The target is the cyanobacterial tyrosine--tRNA ligase SYY-like C-terminal domain-containing protein.

Target sequence: MVLQGDMSQTEAVPEFSLASVEFPAKLFYIVSASGLCKSSSEARKKIAGGAVRLDDDRISDQNLTFDSPAELDGKVLRVGKKNFVRLVKN

Starting minibinder sequence: SREREEALRAMEEFFENNPDMKEIAKEVVDEAEDSEIEELVKTNFKNVFGRFDEELYERNSPYFAEYILEVQKEKREKERKREKKRKLQ

A model of the two together, with the target as the first chain:
């Protein structure tokens, strides 16, 4: 039986706590605050260019805003191929 | 064709004038599946190119996807050559 997909590899996913993030919060701020980008300017550009995914959904809206950590809890935020964190409300 | 060459030149000129966007596009294309390329052109590249020259984008967007897929094919060939050259580890 041949397994397909990344979940067959048991590797710890880095986590980023949303406890330090003030809501409502824009996606570009969360991308920067999590360390996936070095600045909000870089984060905005990467969102516009299509490099940013939330649970495999590419997000193009630079102004996407979240009202609470509950909207993000457990989701994987990814920039490009190798940079990702799991967002956690605590 | 002339339309195709004009489209590719405009794309290259945009990236030469916006090197940070060039790096982002390379990052996106590097991780994207071939099946995603058409949608990326219709969404992300439209957002980027459409702001500079919407008419050029509307005319030429089918060529952007074709070009990117061709570049990805050549990139995979180069990676195969590197793996063959790599020492036993």
């Amino acid at each position: 039986m041949v397994l397909q997909g990344d979940m067959s590899q048991t590797e710890a996913v880095p986590e980023f706590s949303l406890a330090s993030v003030e809501f409502p919060a824009k996606l570009f701020y969360i991308v920067s605050a999590s360390g996936l980008c070095k600045s909000s300017s870089e984060a905005r550009k990467k969102i516009a260019g299509g490099a940013v995914r939330l649970d495999d959904d590419r997000i193009s809206d630079q102004n996407l805003t979240f009202d609470s950590p509950a909207e993000l809890d457990g989701k994987v935020l990814r920039v490009g191929k190798k940079n990702f964190v799991r967002l956690v409300k605590n | 064709s002339r339309e195709r060459e004009e489209a590719l030149r405009a794309m290259e000129e945009f990236f030469e004038n916006n090197p940070d966007m060039k790096e982002i596009a390379k990052e996106v294309v590097d991780e994207a599946e071939d099946s995603e390329i058409e949608e990326l052109v219709k969404t992300n590249f439209k957002n980027v190119f459409g702001r500079f020259d919407e008419e050029l984008y509307e005319r030429n967007s089918p060529y952007f996807a074709e070009y990117i897929l061709e570049v990805q094919k050549e990139k995979r060939e180069k990676e195969r050559k590197r793996e063959k050259k790599r020492k036993l580890q």

All structures and binding effects described here are predicted by computation, and none is measured in a laboratory.

## Lysine at position 36

What happens when the binder's glutamate 36 is mutated to lysine? The design ranks far lower, and the starting sequence remains the reference, the best design so far. Glu36, in helix 3, forms salt bridges with the target's Arg53 and Arg58. With lysine there, the model cannot place the binder with confidence, plausibly because a positive side chain now faces positive partners.

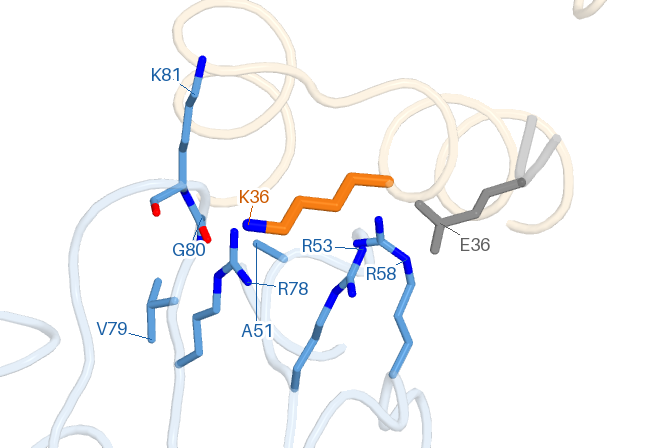
Glutamate 36 to lysine, laid onto the earlier pose, with the old side chain gray, the new one orange and target residues, including Arg53 and Arg58, blue. The close-ups each come from a single predicted structure, whose polar contacts are dashed; the description keeps to bonds found in a majority of the models.

## Leucine at position 32

How does the binder respond to mutating alanine 32 to leucine? It is predicted to bind far worse, so alanine stays. Ala32 sits in a loop and only grazes the target's Arg58, while the leucine variant has no reliable binding arrangement. A light contact need not mean spare room, and the larger side chain may crowd the arginine.

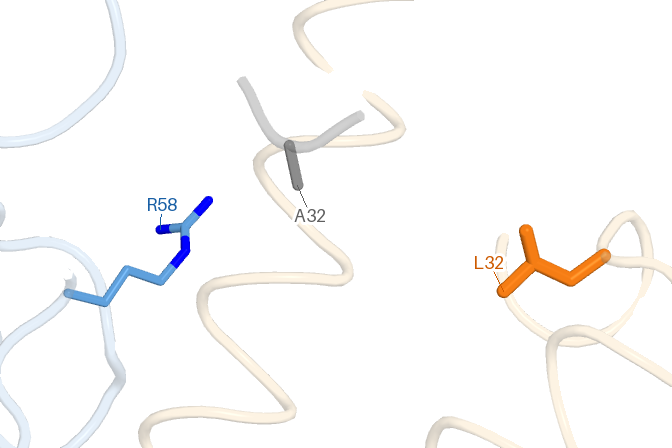
Alanine 32 to leucine, overlaid on the earlier pose beside the target's Arg58.

## Isoleucine at position 43

What comes of mutating threonine 43 to isoleucine in helix 3? The modelled interface improves, and this variant becomes the reference. Thr43 has no steady contact with the target, whereas Ile43 rests against its Gly49 and Ser60. Glycine leaves the backbone exposed, a surface that a nonpolar side chain can cover closely.

The binder also shifts. Its Met21 now meets the target's Ala48, and its Glu39 packs and forms a salt bridge with the target's Arg58. In exchange, binder Glu27 leaves target Gly80, and binder Glu31 loses its salt bridges to Arg53 and Arg58. The gain may reflect this rearrangement as well as the isoleucine's own packing.

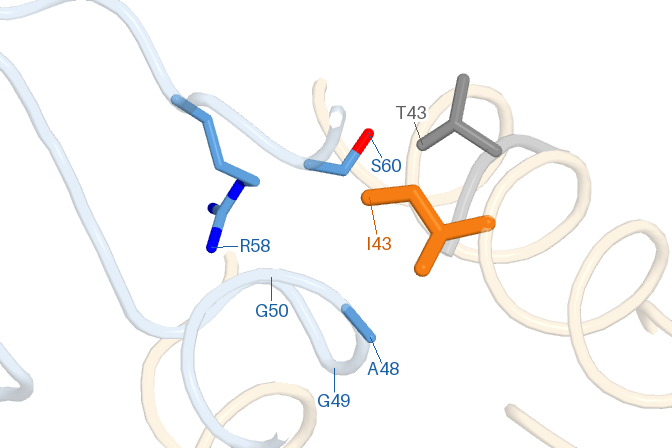
Threonine 43 to isoleucine, with target residues including Gly49, Arg58 and Ser60.

## Isoleucine at position 36

And if the mutation is glutamate 36 to isoleucine? By the model, the design is much less likely to bind, and the reference stands. The salt bridges to the target's Arg53 and Arg58 give way to an uncertain placement of the whole binder. Isoleucine brings no positive charge, which suggests that losing the negative one is damaging even without repulsion.

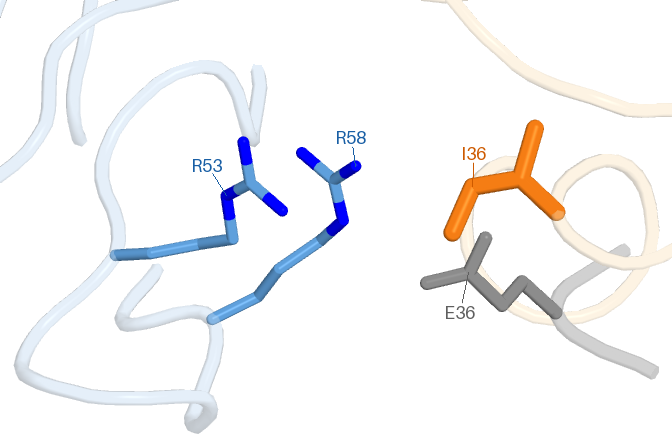
Glutamate 36 to isoleucine, next to the target's Arg53 and Arg58.

## Glutamine at position 28

Where does mutating valine 28 to glutamine, in helix 2, leave the design? It ranks about the same, and valine is kept. Both side chains lie against the target's Gly50 and Ala51, and glutamine adds a hydrogen bond to its Arg58. That bond may only repay the cost of taking a flexible, polar side chain out of water.

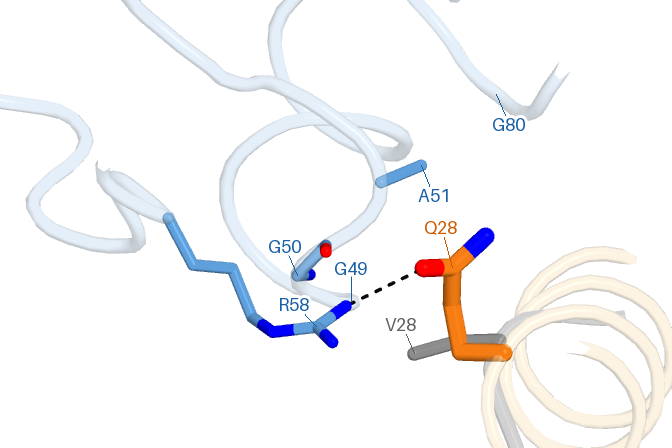
Valine 28 to glutamine, with target residues including Gly50, Ala51 and Arg58.

## Glutamine at position 21

What about methionine 21 to glutamine, earlier in the same helix? This step ranks lower and is not carried forward. Met21 packs against the target's Lys45 and Ala48, while Gln21 instead makes a hydrogen bond to the backbone of Lys45. The side chains are similar in length, so methionine's nonpolar fit seems to be worth more here than the polar bond.

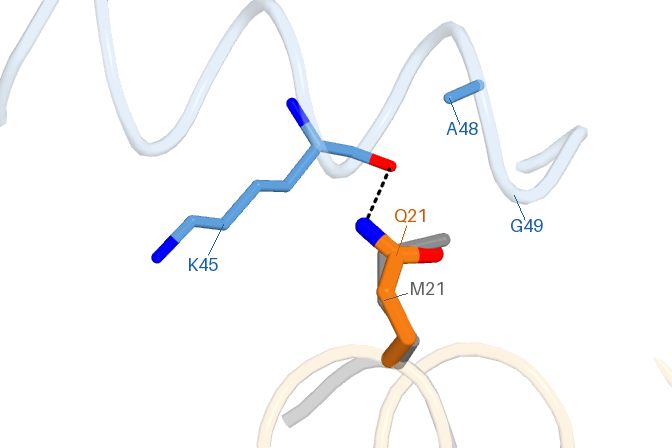
Methionine 21 to glutamine, beside the target's Lys45, Ala48 and Gly49.

## Tryptophan at position 21

How does methionine 21 to tryptophan compare with the reference? The modelled interface deteriorates sharply, so methionine stays. Tryptophan still touches the target's Lys45 and Ala48, but other contacts change. Binder Ile24 loses target Lys46 and Gly49, and binder Ile43 also comes away from Gly49.

New contacts do not make up the difference: binder Glu31 reaches target Gly80, while binder Asn47 meets target Ala48 and hydrogen-bonds to the backbone of Ser60. The bulky ring probably props the isoleucines away from the surface they cover.

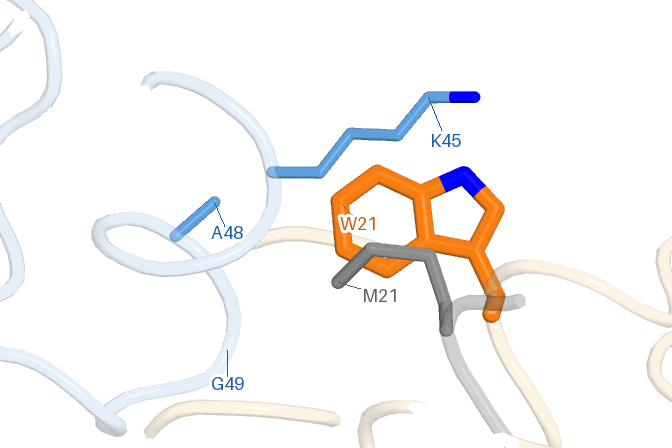
Methionine 21 to tryptophan, with the target's Lys45, Ala48 and Gly49.

## Aspartate at position 39

Does mutating glutamate 39 to aspartate, in helix 3, make a difference? Predicted binding is about the same, and the reference keeps glutamate. Glu39 lies against the target's Arg58 and forms a salt bridge with it, whereas the shorter Asp39 makes no lasting contact. This bridge appears dispensable, perhaps because the binder's Glu36 already pairs with that arginine.

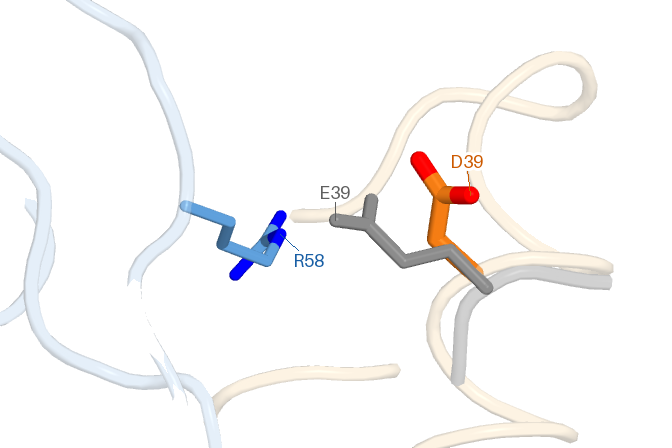
Glutamate 39 to aspartate, near the target's Arg58.

## Glutamate at position 30

What should we expect from aspartate 30 to glutamate, in helix 2? The design ranks higher and becomes the reference, now carrying Ile43 and Glu30. Neither side chain at position 30 holds a contact with the target, so contacts do not explain the gain. Glutamate generally suits a helix better than aspartate, and a steadier helix is one possible reason.

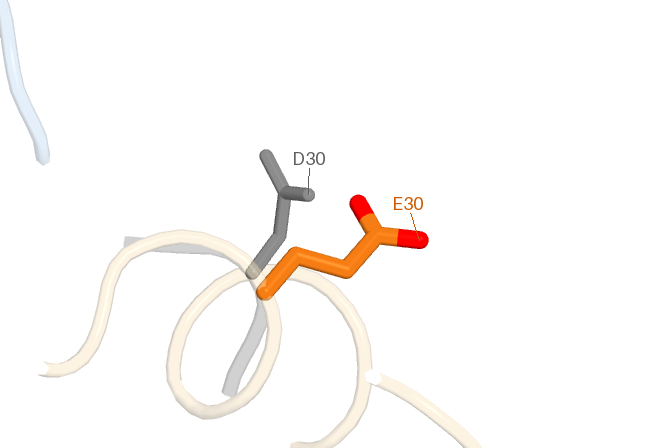
Aspartate 30 to glutamate, with no target residue close enough to be drawn.

## Leucine at position 36

On this reference, how does glutamate 36 to leucine fare? It is predicted to bind far worse and is set aside. Leucine cannot replace the salt bridges to the target's Arg53 and Arg58, and the model finds no convincing way to seat the binder. Since leucine is comfortable in helices, the missing charge is a likelier cause than a disturbed helix.

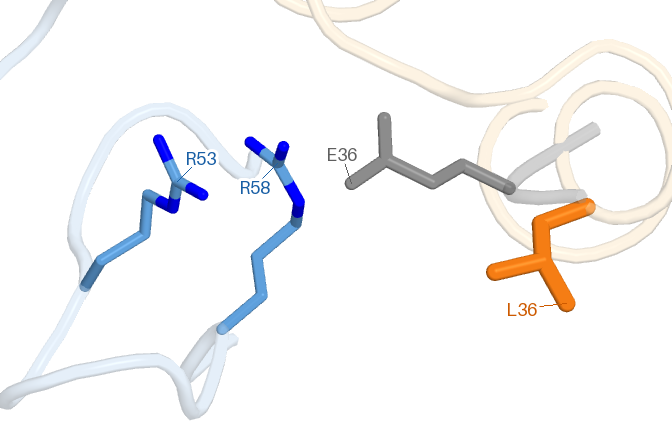
Glutamate 36 to leucine, beside the target's Arg53 and Arg58.

## Serine at position 31

What follows from mutating glutamate 31 to serine, at the end of helix 2? The ranking hardly moves, and the reference is unchanged. Glu31 leans on the target's Lys81, which serine only brushes, and the binder's Lys75 now comes near that same positive residue. Neither the thinner contact nor the proximity of like charges seems to matter much.

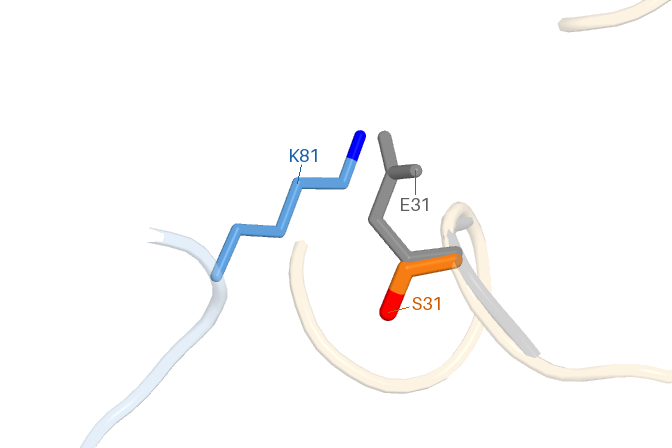
Glutamate 31 to serine, near the target's Lys81.

## Glycine at position 40

Where does leucine 40 to glycine, in helix 3, place the design? It ranks far lower, so leucine is retained. Leu40 packs against the target's Arg58, and with glycine the binder's position becomes uncertain. Glycine removes the nonpolar surface supporting the arginine and also tends to loosen helices. This step cannot separate those explanations.

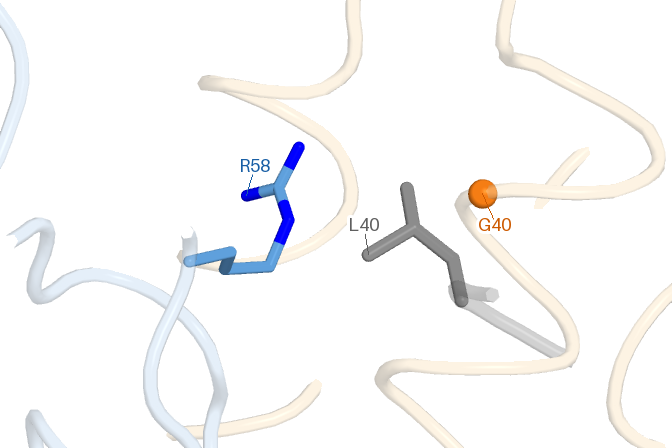
Leucine 40 to glycine, laid onto the earlier pose beside the target's Arg58.

## Aspartate at position 35

What does serine 35 to aspartate do, near the start of helix 3? By the model, the design is about as likely to bind as before, and serine stays. Neither residue keeps a contact with the target. Extra negative charge apparently offers little without a partner, even right beside the binder's Glu36.

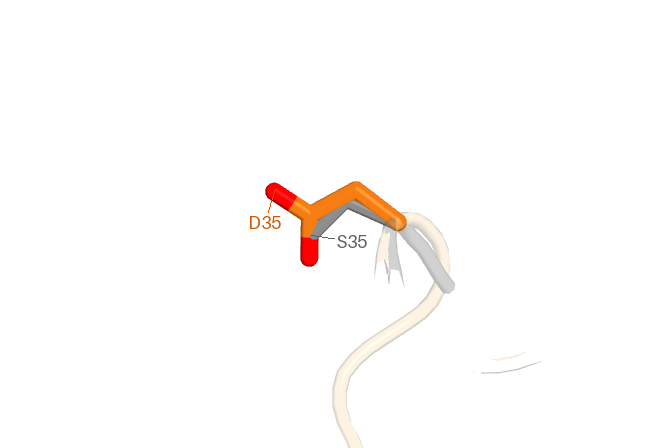
Serine 35 to aspartate, with no target residue near enough to show.

## Tyrosine at position 49

How does the model judge phenylalanine 49 to tyrosine, further along helix 3? The variant is predicted to bind better, and Tyr49 joins Ile43 and Glu30 in the reference. Neither ring is in steady contact with the target, which leaves the gain unexplained. The added hydroxyl might help the binder's own fold, but that is conjecture.

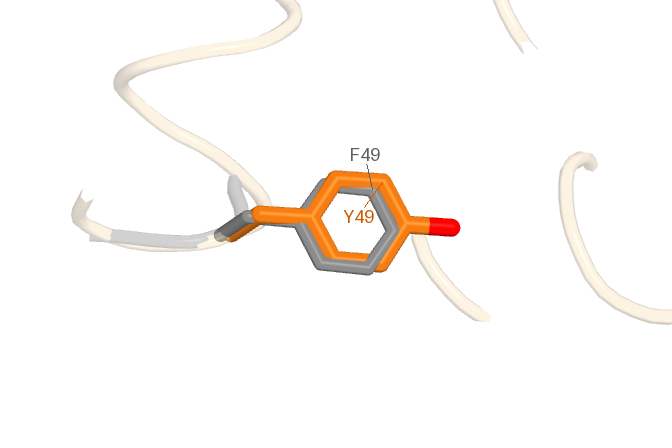
Phenylalanine 49 to tyrosine, with no target residue within drawing range.

## Asparagine at position 3

What is the effect of glutamate 3 to asparagine, in helix 1? The design ranks roughly level with the reference, and the mutation is not kept. Position 3 has no regular partner on the target before or after, so this negative charge seems to contribute little to the modelled interface.

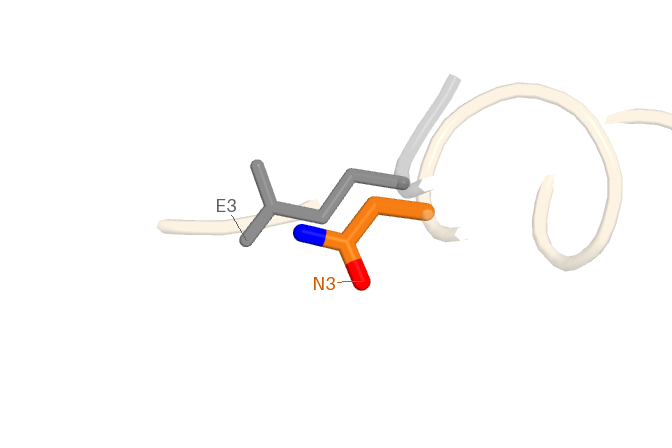
Glutamate 3 to asparagine, with no target residue close enough to appear.

## Leucine at position 60

And what of the binder's asparagine 60 to leucine, in helix 4? Predicted binding is essentially unchanged, so asparagine remains. Neither side chain settles against the target, and the added nonpolar surface apparently finds nothing there to cover.

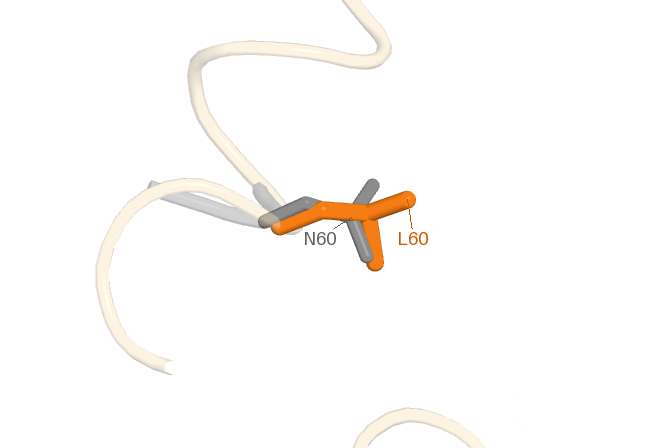
Asparagine 60 to leucine, with the target too distant to be drawn.

## Aspartate at position 36

What happens with glutamate 36 to aspartate? The design ranks about the same, and the reference keeps glutamate. Although shorter, Asp36 preserves the salt bridges to the target's Arg53 and Arg58. Set beside lysine, isoleucine and leucine, this suggests that negative charge matters more here than exact length.

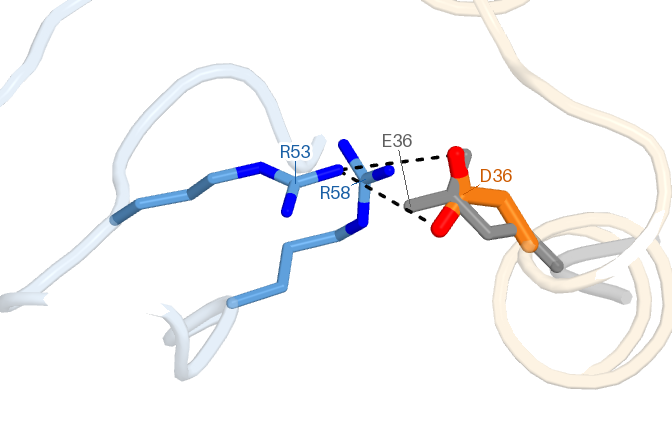
Glutamate 36 to aspartate, with the target's Arg53 and Arg58.

## What the predictions favor

The best design ranks far higher than the start and carries aspartate 30 to glutamate, threonine 43 to isoleucine and phenylalanine 49 to tyrosine.

Final sequence: SREREEALRAMEEFFENNPDMKEIAKEVVEEAEDSEIEELVKINFKNVYGRFDEELYERNSPYFAEYILEVQKEKREKERKREKKRKLQ

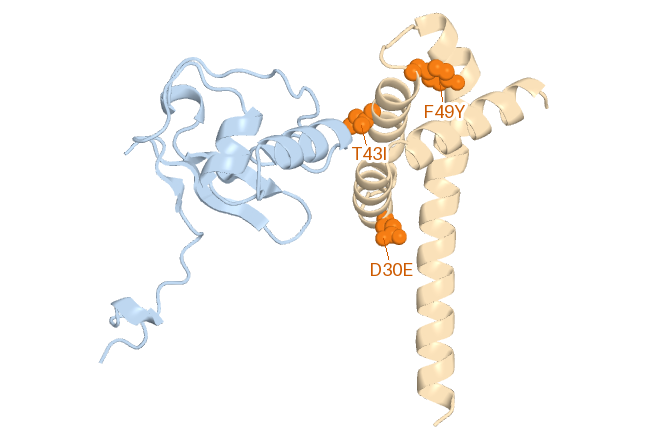
The whole final complex, with the target pale blue, the binder pale orange and the side chains that differ from the start as orange spheres.

Binder helices 2 and 3 carry the confidently modelled interface. The predictions favor an acidic residue at position 36, glutamate or aspartate, facing the target's Arg53 and Arg58, with binder Leu40 packed against Arg58. Binder Asp20 and Glu27 pair with target Lys45 and Lys46 respectively, and binder Asn47 hydrogen-bonds to the backbone of target Ala48, though no step tests these positions.

Across the target's stretch from Lys45 to Ala51, the predictions favor moderately sized nonpolar side chains, supplied by the binder's Met21, Ile24, Val28 and Ile43. Position 28 also accepts glutamine, and positions 31 and 39 tolerate shorter polar residues. Glu30 and Tyr49 are favored without any steady target contact.

The changes to avoid, by the model, are a positive or nonpolar residue at binder position 36, glycine at 40, leucine's bulk at 32, and either polar glutamine or large tryptophan at 21.